The target is a STAS/SEC14 domain-containing protein from Hymenobacteraceae.

Target sequence: MRKTYYASAGLTLDYDQGQKTAYAVWNGFLNSQEFKEATLKCLQLMEEEGVVRWLADNRKMKAIRQADQHWFVENIMPRMLQSTLRRMATLVSEDMFNKMAVDQIMQRIEQPDHLVLRDFNDEAQALAWLMMPLTEQGQRNSKESNG

Starting minibinder sequence: MLTKKESFELVEKYRKKMSDKMKESLIDAISNGELEVAAEYLDMFLRMHGKSVPKKYLEEFVKELAKEVLQ

This is the structural model for those sequences.
Amino acid sequence: MRKTYYASAGLTLDYDQGQKTAYAVWNGFLNSQEFKEATLKCLQLMEEEGVVRWLADNRKMKAIRQADQHWFVENIMPRMLQSTLRRMATLVSEDMFNKMAVDQIMQRIEQPDHLVLRDFNDEAQALAWLMMPLTEQGQRNSKESNG
Amino acid sequence: MLTKKESFELVEKYRKKMSDKMKESLIDAISNGELEVAAEYLDMFLRMHGKSVPKKYLEEFVKELAKEVLQ
């Protein structure tokens, strides 16, 4: 079942091995050291366990410094995009500035064929989409008719 | 180029136009010692309204605001 892999004041990262699903619940402000440590832990889990599904719960996350956004794009994102991930659901932040920062980061992604990224405001809808059966060996869901 | 006085007046004018949630985000950043983030918030909000001020004056404004917030 779902077990905690890493926890700090700014991130609780859980993993469900049976579903190869990670749950990253972000909270508050992280300074640059905290942000880098937390995102490296996310990447470590992703690579060690061959994570397939990822919930990024950003609802309570506060702003990310612009320098840390740039660091993330250059140092984390390439490895994330080359990982085993097939789906990432993001629960968008209630903090408008965080939402804008995450949107800017996501605009820089050239989405690989095997990975589908989607934003949600509703947790139940995010989980329902995230847990849909994966249809074949790394093929993406070609149509997103989501509600 | 705007002077410090002109910049502070402009920043204060638009800070008062921020939504309650945006104001909370600004104050939360300051309360957590995230002054660079707070300046980035103000810069972003001004640019949403077609305005800008020199970065040094945004930083100075945030330092002054922090004195009031942390009293």

All structures and binding effects described here were inferred by computation rather than observed in experiments.

The first step made three replacements in the binder, Asn32His, Glu40Asp and Arg47Lys, and the variant was predicted to bind more strongly than the starting design. The start could not be placed reliably on the target, whereas the variant settled into a defined position. His32, in the binder's second helix, lay against the target's Phe29. Asp40, in the third helix, touched the target's Gln66 and hydrogen-bonded to its backbone, while Lys47, further along that helix, found no lasting partner. A histidine ring suits an aromatic neighbour, and a short carboxylate is a good acceptor for a backbone amide, but the gain could not be assigned to any one replacement. All three were carried forward as the running best.

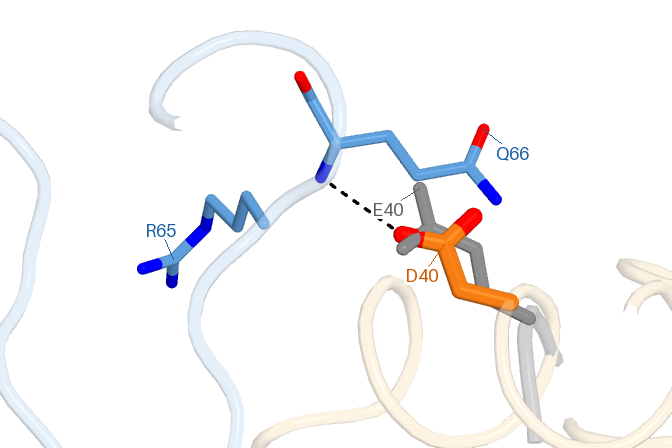
Glu40Asp beside the target's Arg65 and Gln66, with the old side chain in gray, the new one in orange and target residues in blue. Throughout, dashed lines are the polar contacts of just the one model drawn; a bond that most other predictions lack is treated as absent in the text.

With Glu34Gln, in the loop between the second and third helices, the modelled binder held the target about as firmly as the running best. Glu34 had rested against the target's Phe29 and formed a salt bridge with its Arg65. Glutamine, of the same length but uncharged, kept the Phe29 contact and met Arg65 through a hydrogen bond. The negative charge therefore seemed dispensable here, and the running best stayed as it was.

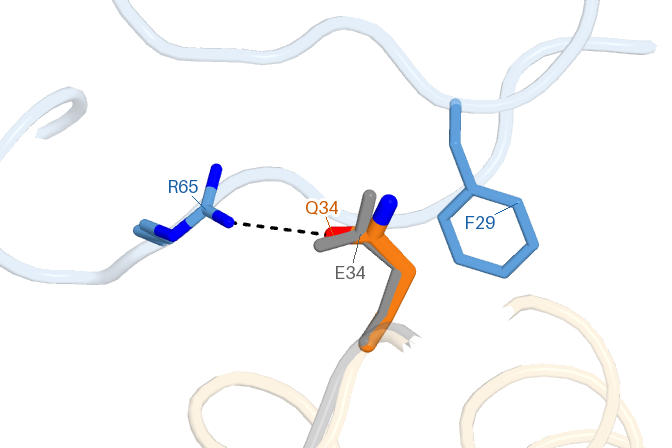
Glu34Gln with the target's Phe29 and Arg65.

The same position was next modified through Glu34Asp, and predicted affinity fell. Aspartate kept the charge but was one methylene shorter, and the binder no longer had a dependable placement. Taken with the glutamine result, this suggested that reach mattered more than charge, since the side chain had to span both Phe29 and Arg65 of the target. Glu34 was retained.

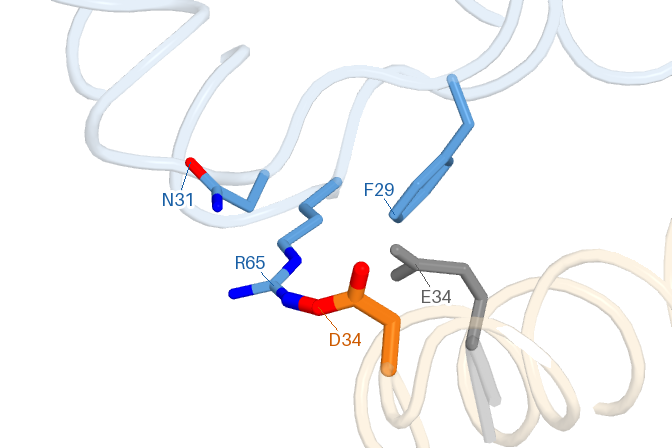
Glu34Asp near the target's Phe29, Asn31 and Arg65.

Ser25Leu, in the second helix, pushed computed binding downward. The binder's serine had hydrogen-bonded to the target's Asp95 while sitting against Phe97, and with leucine the arrangement of the complex became uncertain. Leucine might suit a phenyl ring, but it has no hydroxyl to offer a carboxylate and needs much more room. Either difference could have been responsible, and the replacement was dropped.

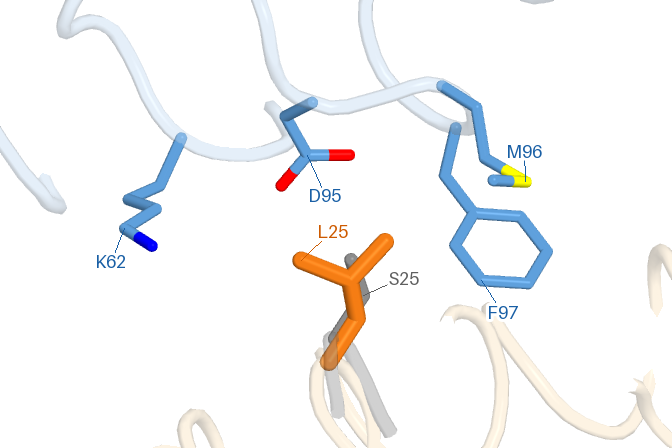
Ser25Leu among the target's Lys62, Asp95, Met96 and Phe97.

Once Glu34Gln and Glu36Asp were introduced together, the design became a tighter binder in the prediction. Gln34 again touched the target's Phe29 and hydrogen-bonded to Arg65. Near the beginning of the third helix, Glu36 had both leaned on Arg65 and formed a salt bridge with it, and Asp36 kept only the salt bridge. Elsewhere, the binder's Met18 gained contact with the target's Phe97, and its Met44 with Gln66. Because Glu34Gln alone had made little difference, the gain probably came from Asp36 or from the pairing, perhaps because a shorter acid let the helix seat more closely. This variant became the running best.

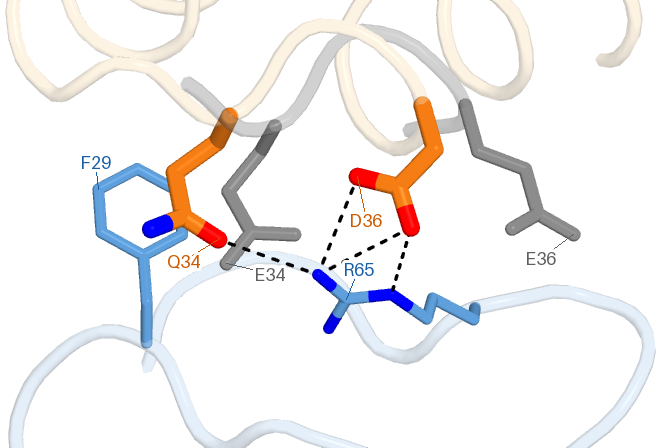
Glu34Gln and Glu36Asp with the target's Phe29 and Arg65.

The Asp40Thr variant was expected to bind far more weakly than the running best. Asp40 had lain against the target's Gln66, hydrogen-bonding to both its backbone and its side chain, and threonine left the binder without a credible position. A single hydroxyl on a short, branched side chain presumably could not do the work of two carboxylate oxygens. As a lone replacement, this gave direct evidence of how much the model relied on Asp40, which was kept.

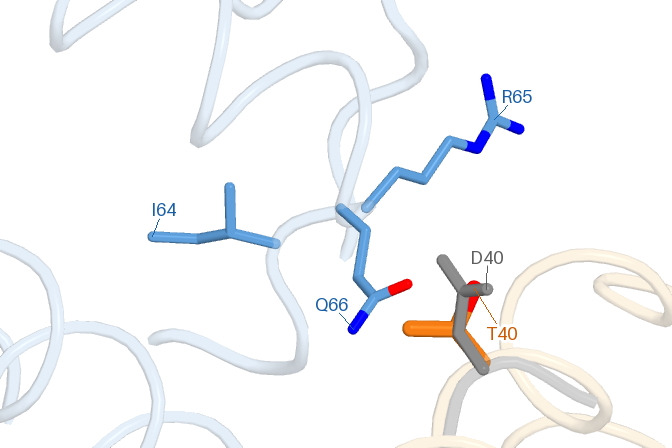
Asp40Thr beside the target's Ile64, Arg65 and Gln66.

With Ala29Tyr and Met44Arg, the binder was predicted to hold the target far less firmly. The binder's Ala29, in the second helix, had touched the target's Phe29, while Met44, in the third, had nestled among Gln66, Phe97, Met100 and Ala101. No trustworthy complex emerged for the variant. Tyrosine may have crowded a space suited to a methyl group, and arginine may have been costly to bury on a largely nonpolar patch. The two effects could not be separated, and neither replacement was kept.

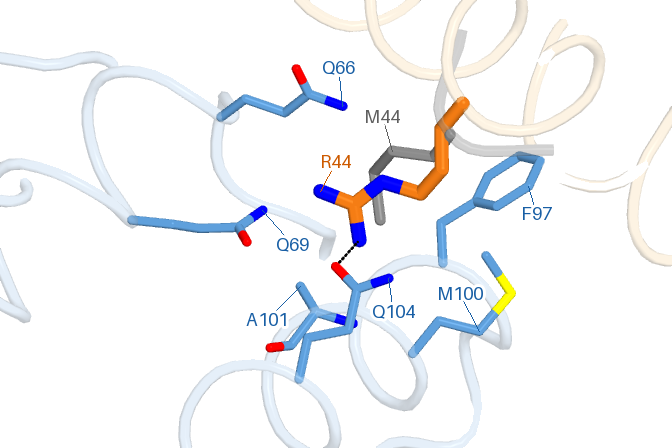
Met44Arg with the target's Gln66, Phe97, Met100 and Ala101 among the surrounding residues.

The third helix was then modified through Tyr41Lys, and computed affinity rose. Tyr41 had contacted the target's Ala63 and Phe97, with hydrogen bonds to Asp95 and the Ala63 backbone. Lysine preserved both nonpolar contacts but hydrogen-bonded to the backbone of Ile64 instead. A lysine is a flexible hydrocarbon chain with a donor at its tip, so it can lie along nonpolar groups and still reach a carbonyl.

Other contacts shifted too. The binder's Asp40 now touched the target's Arg65 and added a hydrogen bond from its own backbone to Gln66. On the other hand, the binder's Met18 and Val37 lost the target's Phe97 and Phe29, respectively, and its Asp28 came near the like-charged Asp95. A closer fit along the target's loop from Ala63 to Arg65 may have outweighed these costs. Lys41 joined the running best.

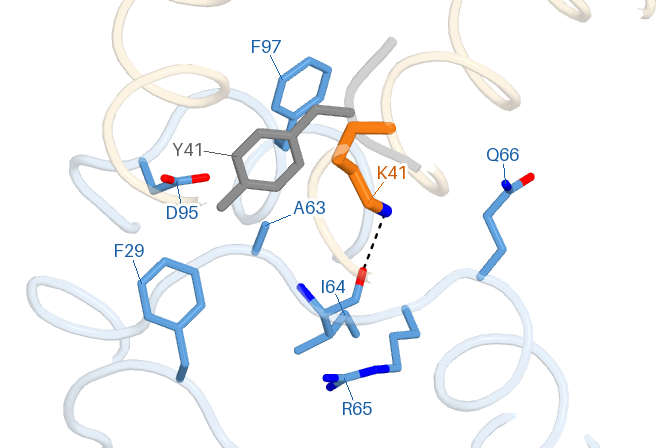
Tyr41Lys with the target's Ala63, Ile64, Asp95 and Phe97 among the residues drawn.

Ser52Lys, in the loop after the third helix, moved predicted binding downward. Neither serine nor lysine made a persistent contact with the target, so the contacts offered no explanation. Ser52 stayed.

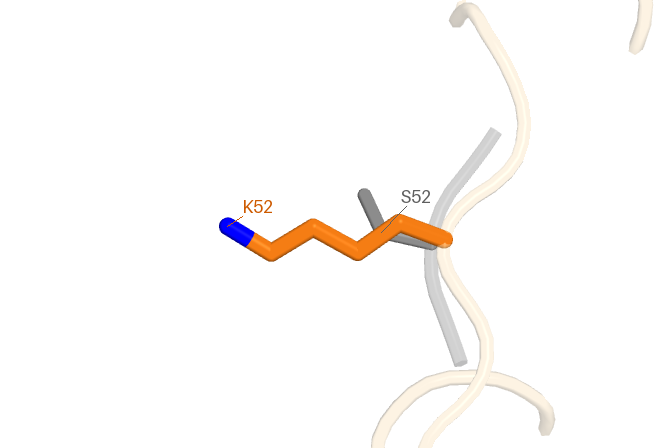
Ser52Lys, with no target residue close enough to be drawn.

Once Ala29Pro, Lys41Pro and Asp43Lys were introduced, the design became a far weaker binder in the model. The binder's Ala29 had touched the target's Phe29, Lys41 had engaged Ala63, Ile64 and Phe97, and Asp43 had hydrogen-bonded to Gln66. The variant could not be positioned with any assurance. Proline lacks the amide hydrogen that a helix needs, and here one entered each of the two contacting helices, while position 43 had its charge reversed. Any of these could have done the damage, and all were discarded.

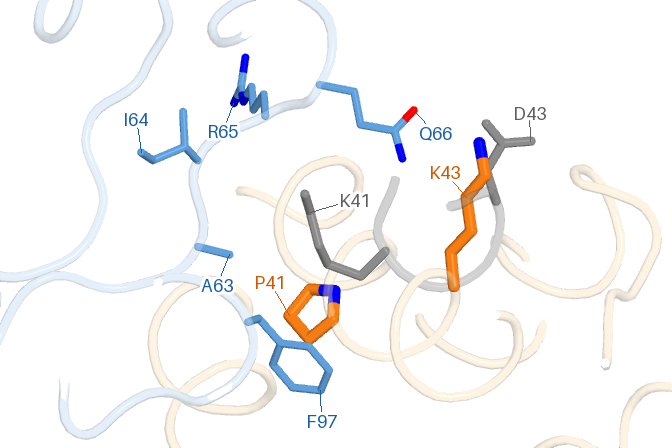
Lys41Pro and Asp43Lys near the target's Ala63, Ile64, Arg65, Gln66 and Phe97.

The variant carrying Asp36Tyr, Asp40Tyr and Met48Ile, all in the third helix, was expected to show far weaker binding than the running best. Asp36 had paired with the target's Arg65, Asp40 had anchored the helix at Arg65 and Gln66, and Met48 had rested on Met100. With two small acids exchanged for bulky neutral rings, and a flexible methionine for a branched isoleucine, no convincing placement remained. Losing Asp40 might have been enough, judging from the threonine variant, but the individual shares were unknown. The running best was unchanged.

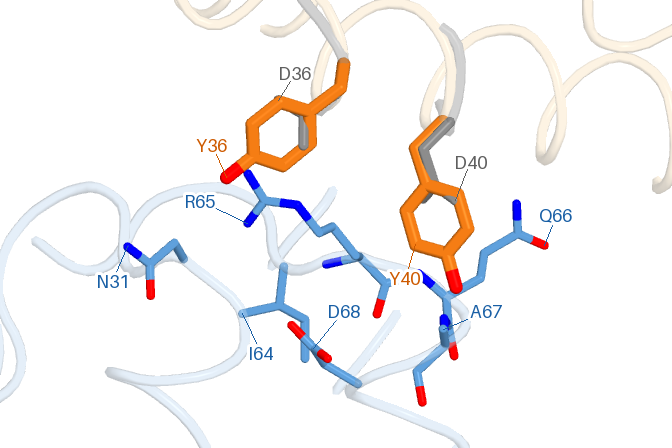
Asp40Tyr and Asp36Tyr, with the variant laid onto the earlier design's pose, near the target's Asn31 and Ile64 through Asp68.

With Thr3Asn and Met22Phe, the modelled binder held the target much less firmly. Thr3, near the binder's amino terminus, had no regular contact with the target, whereas Met22, in the second helix, had fitted against the target's Phe97 and Met100. The variant's position on the target was unresolved. Met22Phe was the likelier cause, since a rigid ring cannot bend between neighbours as methionine can, although it was not tested alone. Both replacements were set aside.

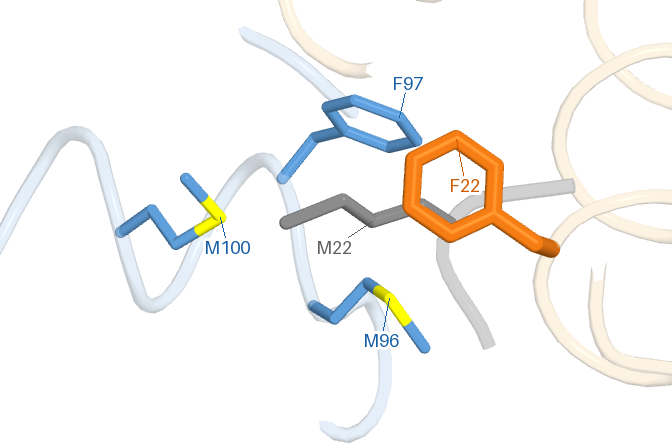
Met22Phe beside the target's Met96, Phe97 and Met100.

Next the binder was modified through Leu42Val, in the third helix, and its predicted affinity rose. Neither side chain engaged the target in a sustained way, but the binder's Met18 regained its contact with the target's Phe97. The smaller residue may have adjusted how the binder's helices sat together, though the contacts did not establish this. Val42 was carried forward.

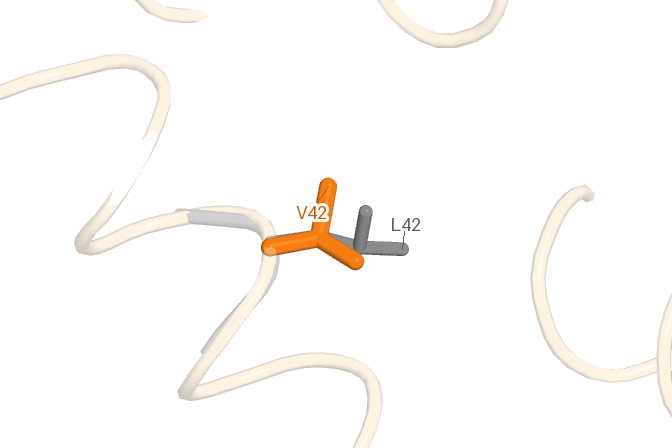
Leu42Val, which has no target residue near enough to show.

Lys21Leu and Asp36Glu together drove computed binding sharply downward. Lys21, in the second helix, had lain along the target's Met96, and Asp36 had formed the salt bridge with Arg65. The variant had no well-defined binding position. Glutamate at 36 had reached Arg65 in an earlier design, so it was not inherently incompatible with the site. Its extra length may have fitted the present arrangement poorly, or the shorter, uncharged Leu21 may have been at fault. Neither was adopted.

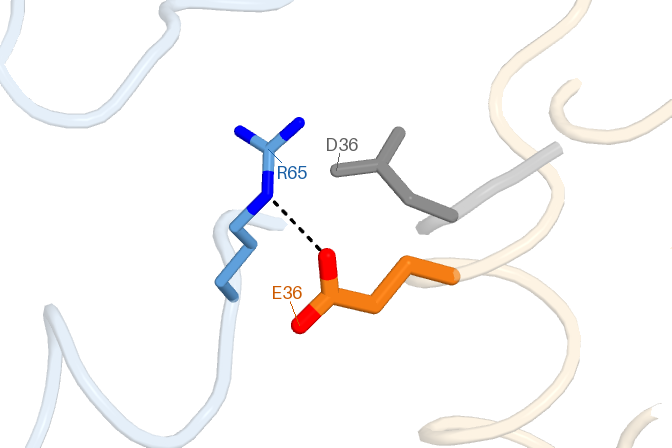
Asp36Glu with the target's Arg65.

Once Lys47Arg was introduced, restoring the starting residue, the design became a far weaker binder by prediction. The complex still had a defined arrangement. Lys47 had only grazed the target's Gln66, and arginine made no consistent contact. The binder's Gln34 gained a hydrogen bond to the target's Arg65, while Asp40 lost its contact with that residue. These small shifts did not account for so large a drop, but Lys47 remained.

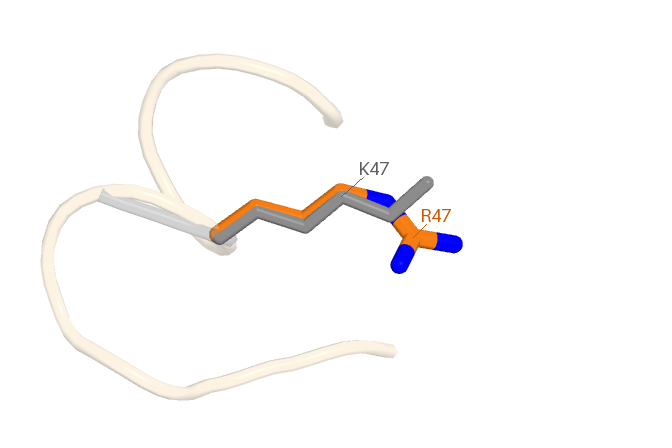
Lys47Arg, with the old binder laid onto the new pose and no target residue close enough to be drawn.

The variant with Val37Leu and Met44Tyr, both in the third helix, was expected to bind more strongly than the running best. Val37 had touched only the target's Arg65, whereas the longer leucine also reached Phe29 and Ala63. Tyr44 kept methionine's contacts with Gln66, Phe97 and Met100, and extended to Gln104, to which it hydrogen-bonded. Unlike the arginine tried there earlier, tyrosine offered an uncharged ring to the nonpolar patch and a hydroxyl to its polar edge. Both replacements enlarged the contact surface, so either or both may have helped, and the pair entered the running best.

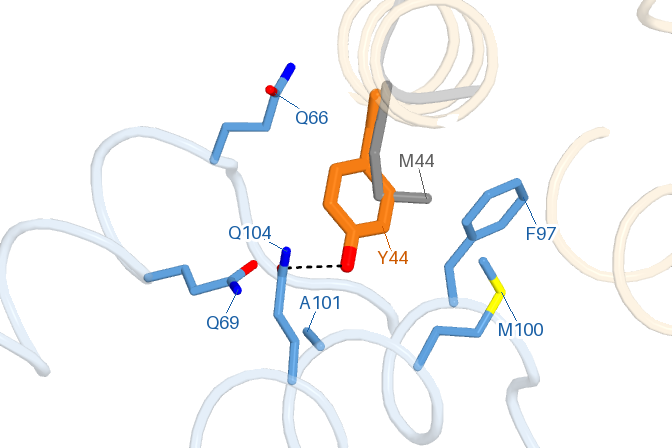
Met44Tyr with the target's Gln66, Phe97, Met100 and Gln104 among the surrounding residues.

With Ala29Lys, Asp40His and Lys47Arg, the binder was computed to hold the target far less firmly. The binder's Ala29 and Lys47 had only brushed the target's Phe29 and Gln66, respectively, but Asp40 had supplied the hydrogen bonds around Gln66. The variant could not be docked reliably. Histidine probably could not reproduce the carboxylate's geometry, and Lys47Arg had already been unfavorable alone, so the role of Ala29Lys remained unknown. None was retained.

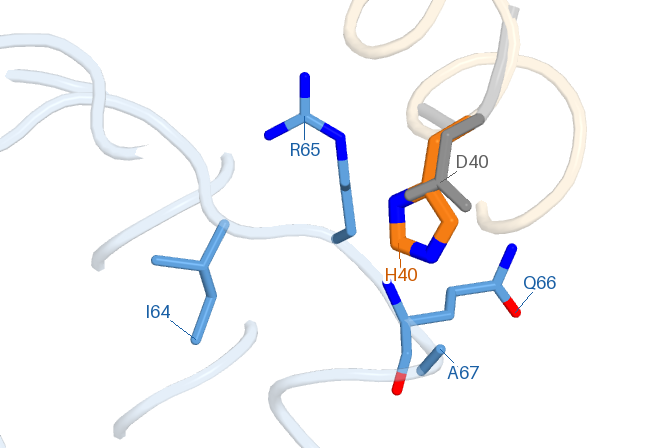
Asp40His, with the variant laid onto the earlier design's pose, beside the target's Ile64, Arg65, Gln66 and Ala67.

The best design overall was thus the one completed by Val37Leu and Met44Tyr, which also carried Asn32His, Glu34Gln, Glu36Asp, Glu40Asp, Tyr41Lys, Leu42Val and Arg47Lys. It was predicted to bind far better than the start, with a confidently modelled interface.

Final sequence: MLTKKESFELVEKYRKKMSDKMKESLIDAISHGQLDLAADKVDYFLKMHGKSVPKKYLEEFVKELAKEVLQ

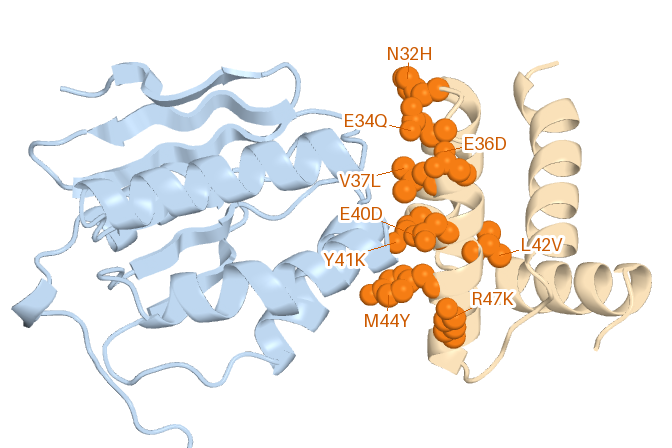
The whole final complex, with the target in pale blue, the binder in pale orange and the side chains that differ from the start as orange spheres.

Along the target's stretch from Lys62 to Gln66, the predictions favored short acids and well-placed hydrogen bonds. The binder's Asp40 at Gln66 was the clearest requirement, supported by Asp43, by Asp36 pairing with Arg65, by Asp28 pairing with Lys62, and by Lys41 reaching the Ile64 backbone. Around the target's Phe29, they favored His32, Leu37 and a side chain at binder position 34 as long as glutamine or glutamate.

On the target's nonpolar patch of Met96, Phe97 and Met100, the favored design placed flexible side chains, namely Met18, Lys21, Met22 and Met48. It used a small hydroxyl at Ser25 to meet the target's Asp95, and Tyr44 to bridge from the patch to Gln104. The predictions also preferred Val42, Lys47 and Ser52 in the binder, for reasons the contacts left unclear.

Taken singly, the changes they disfavored were threonine at binder position 40, leucine at 25, aspartate at 34, arginine at 47 and lysine at 52. Prolines in the contacting helices, larger residues at 29, rings at 22, 36 or 40, and arginine at 44 also looked worth avoiding, although that evidence came only from combined replacements.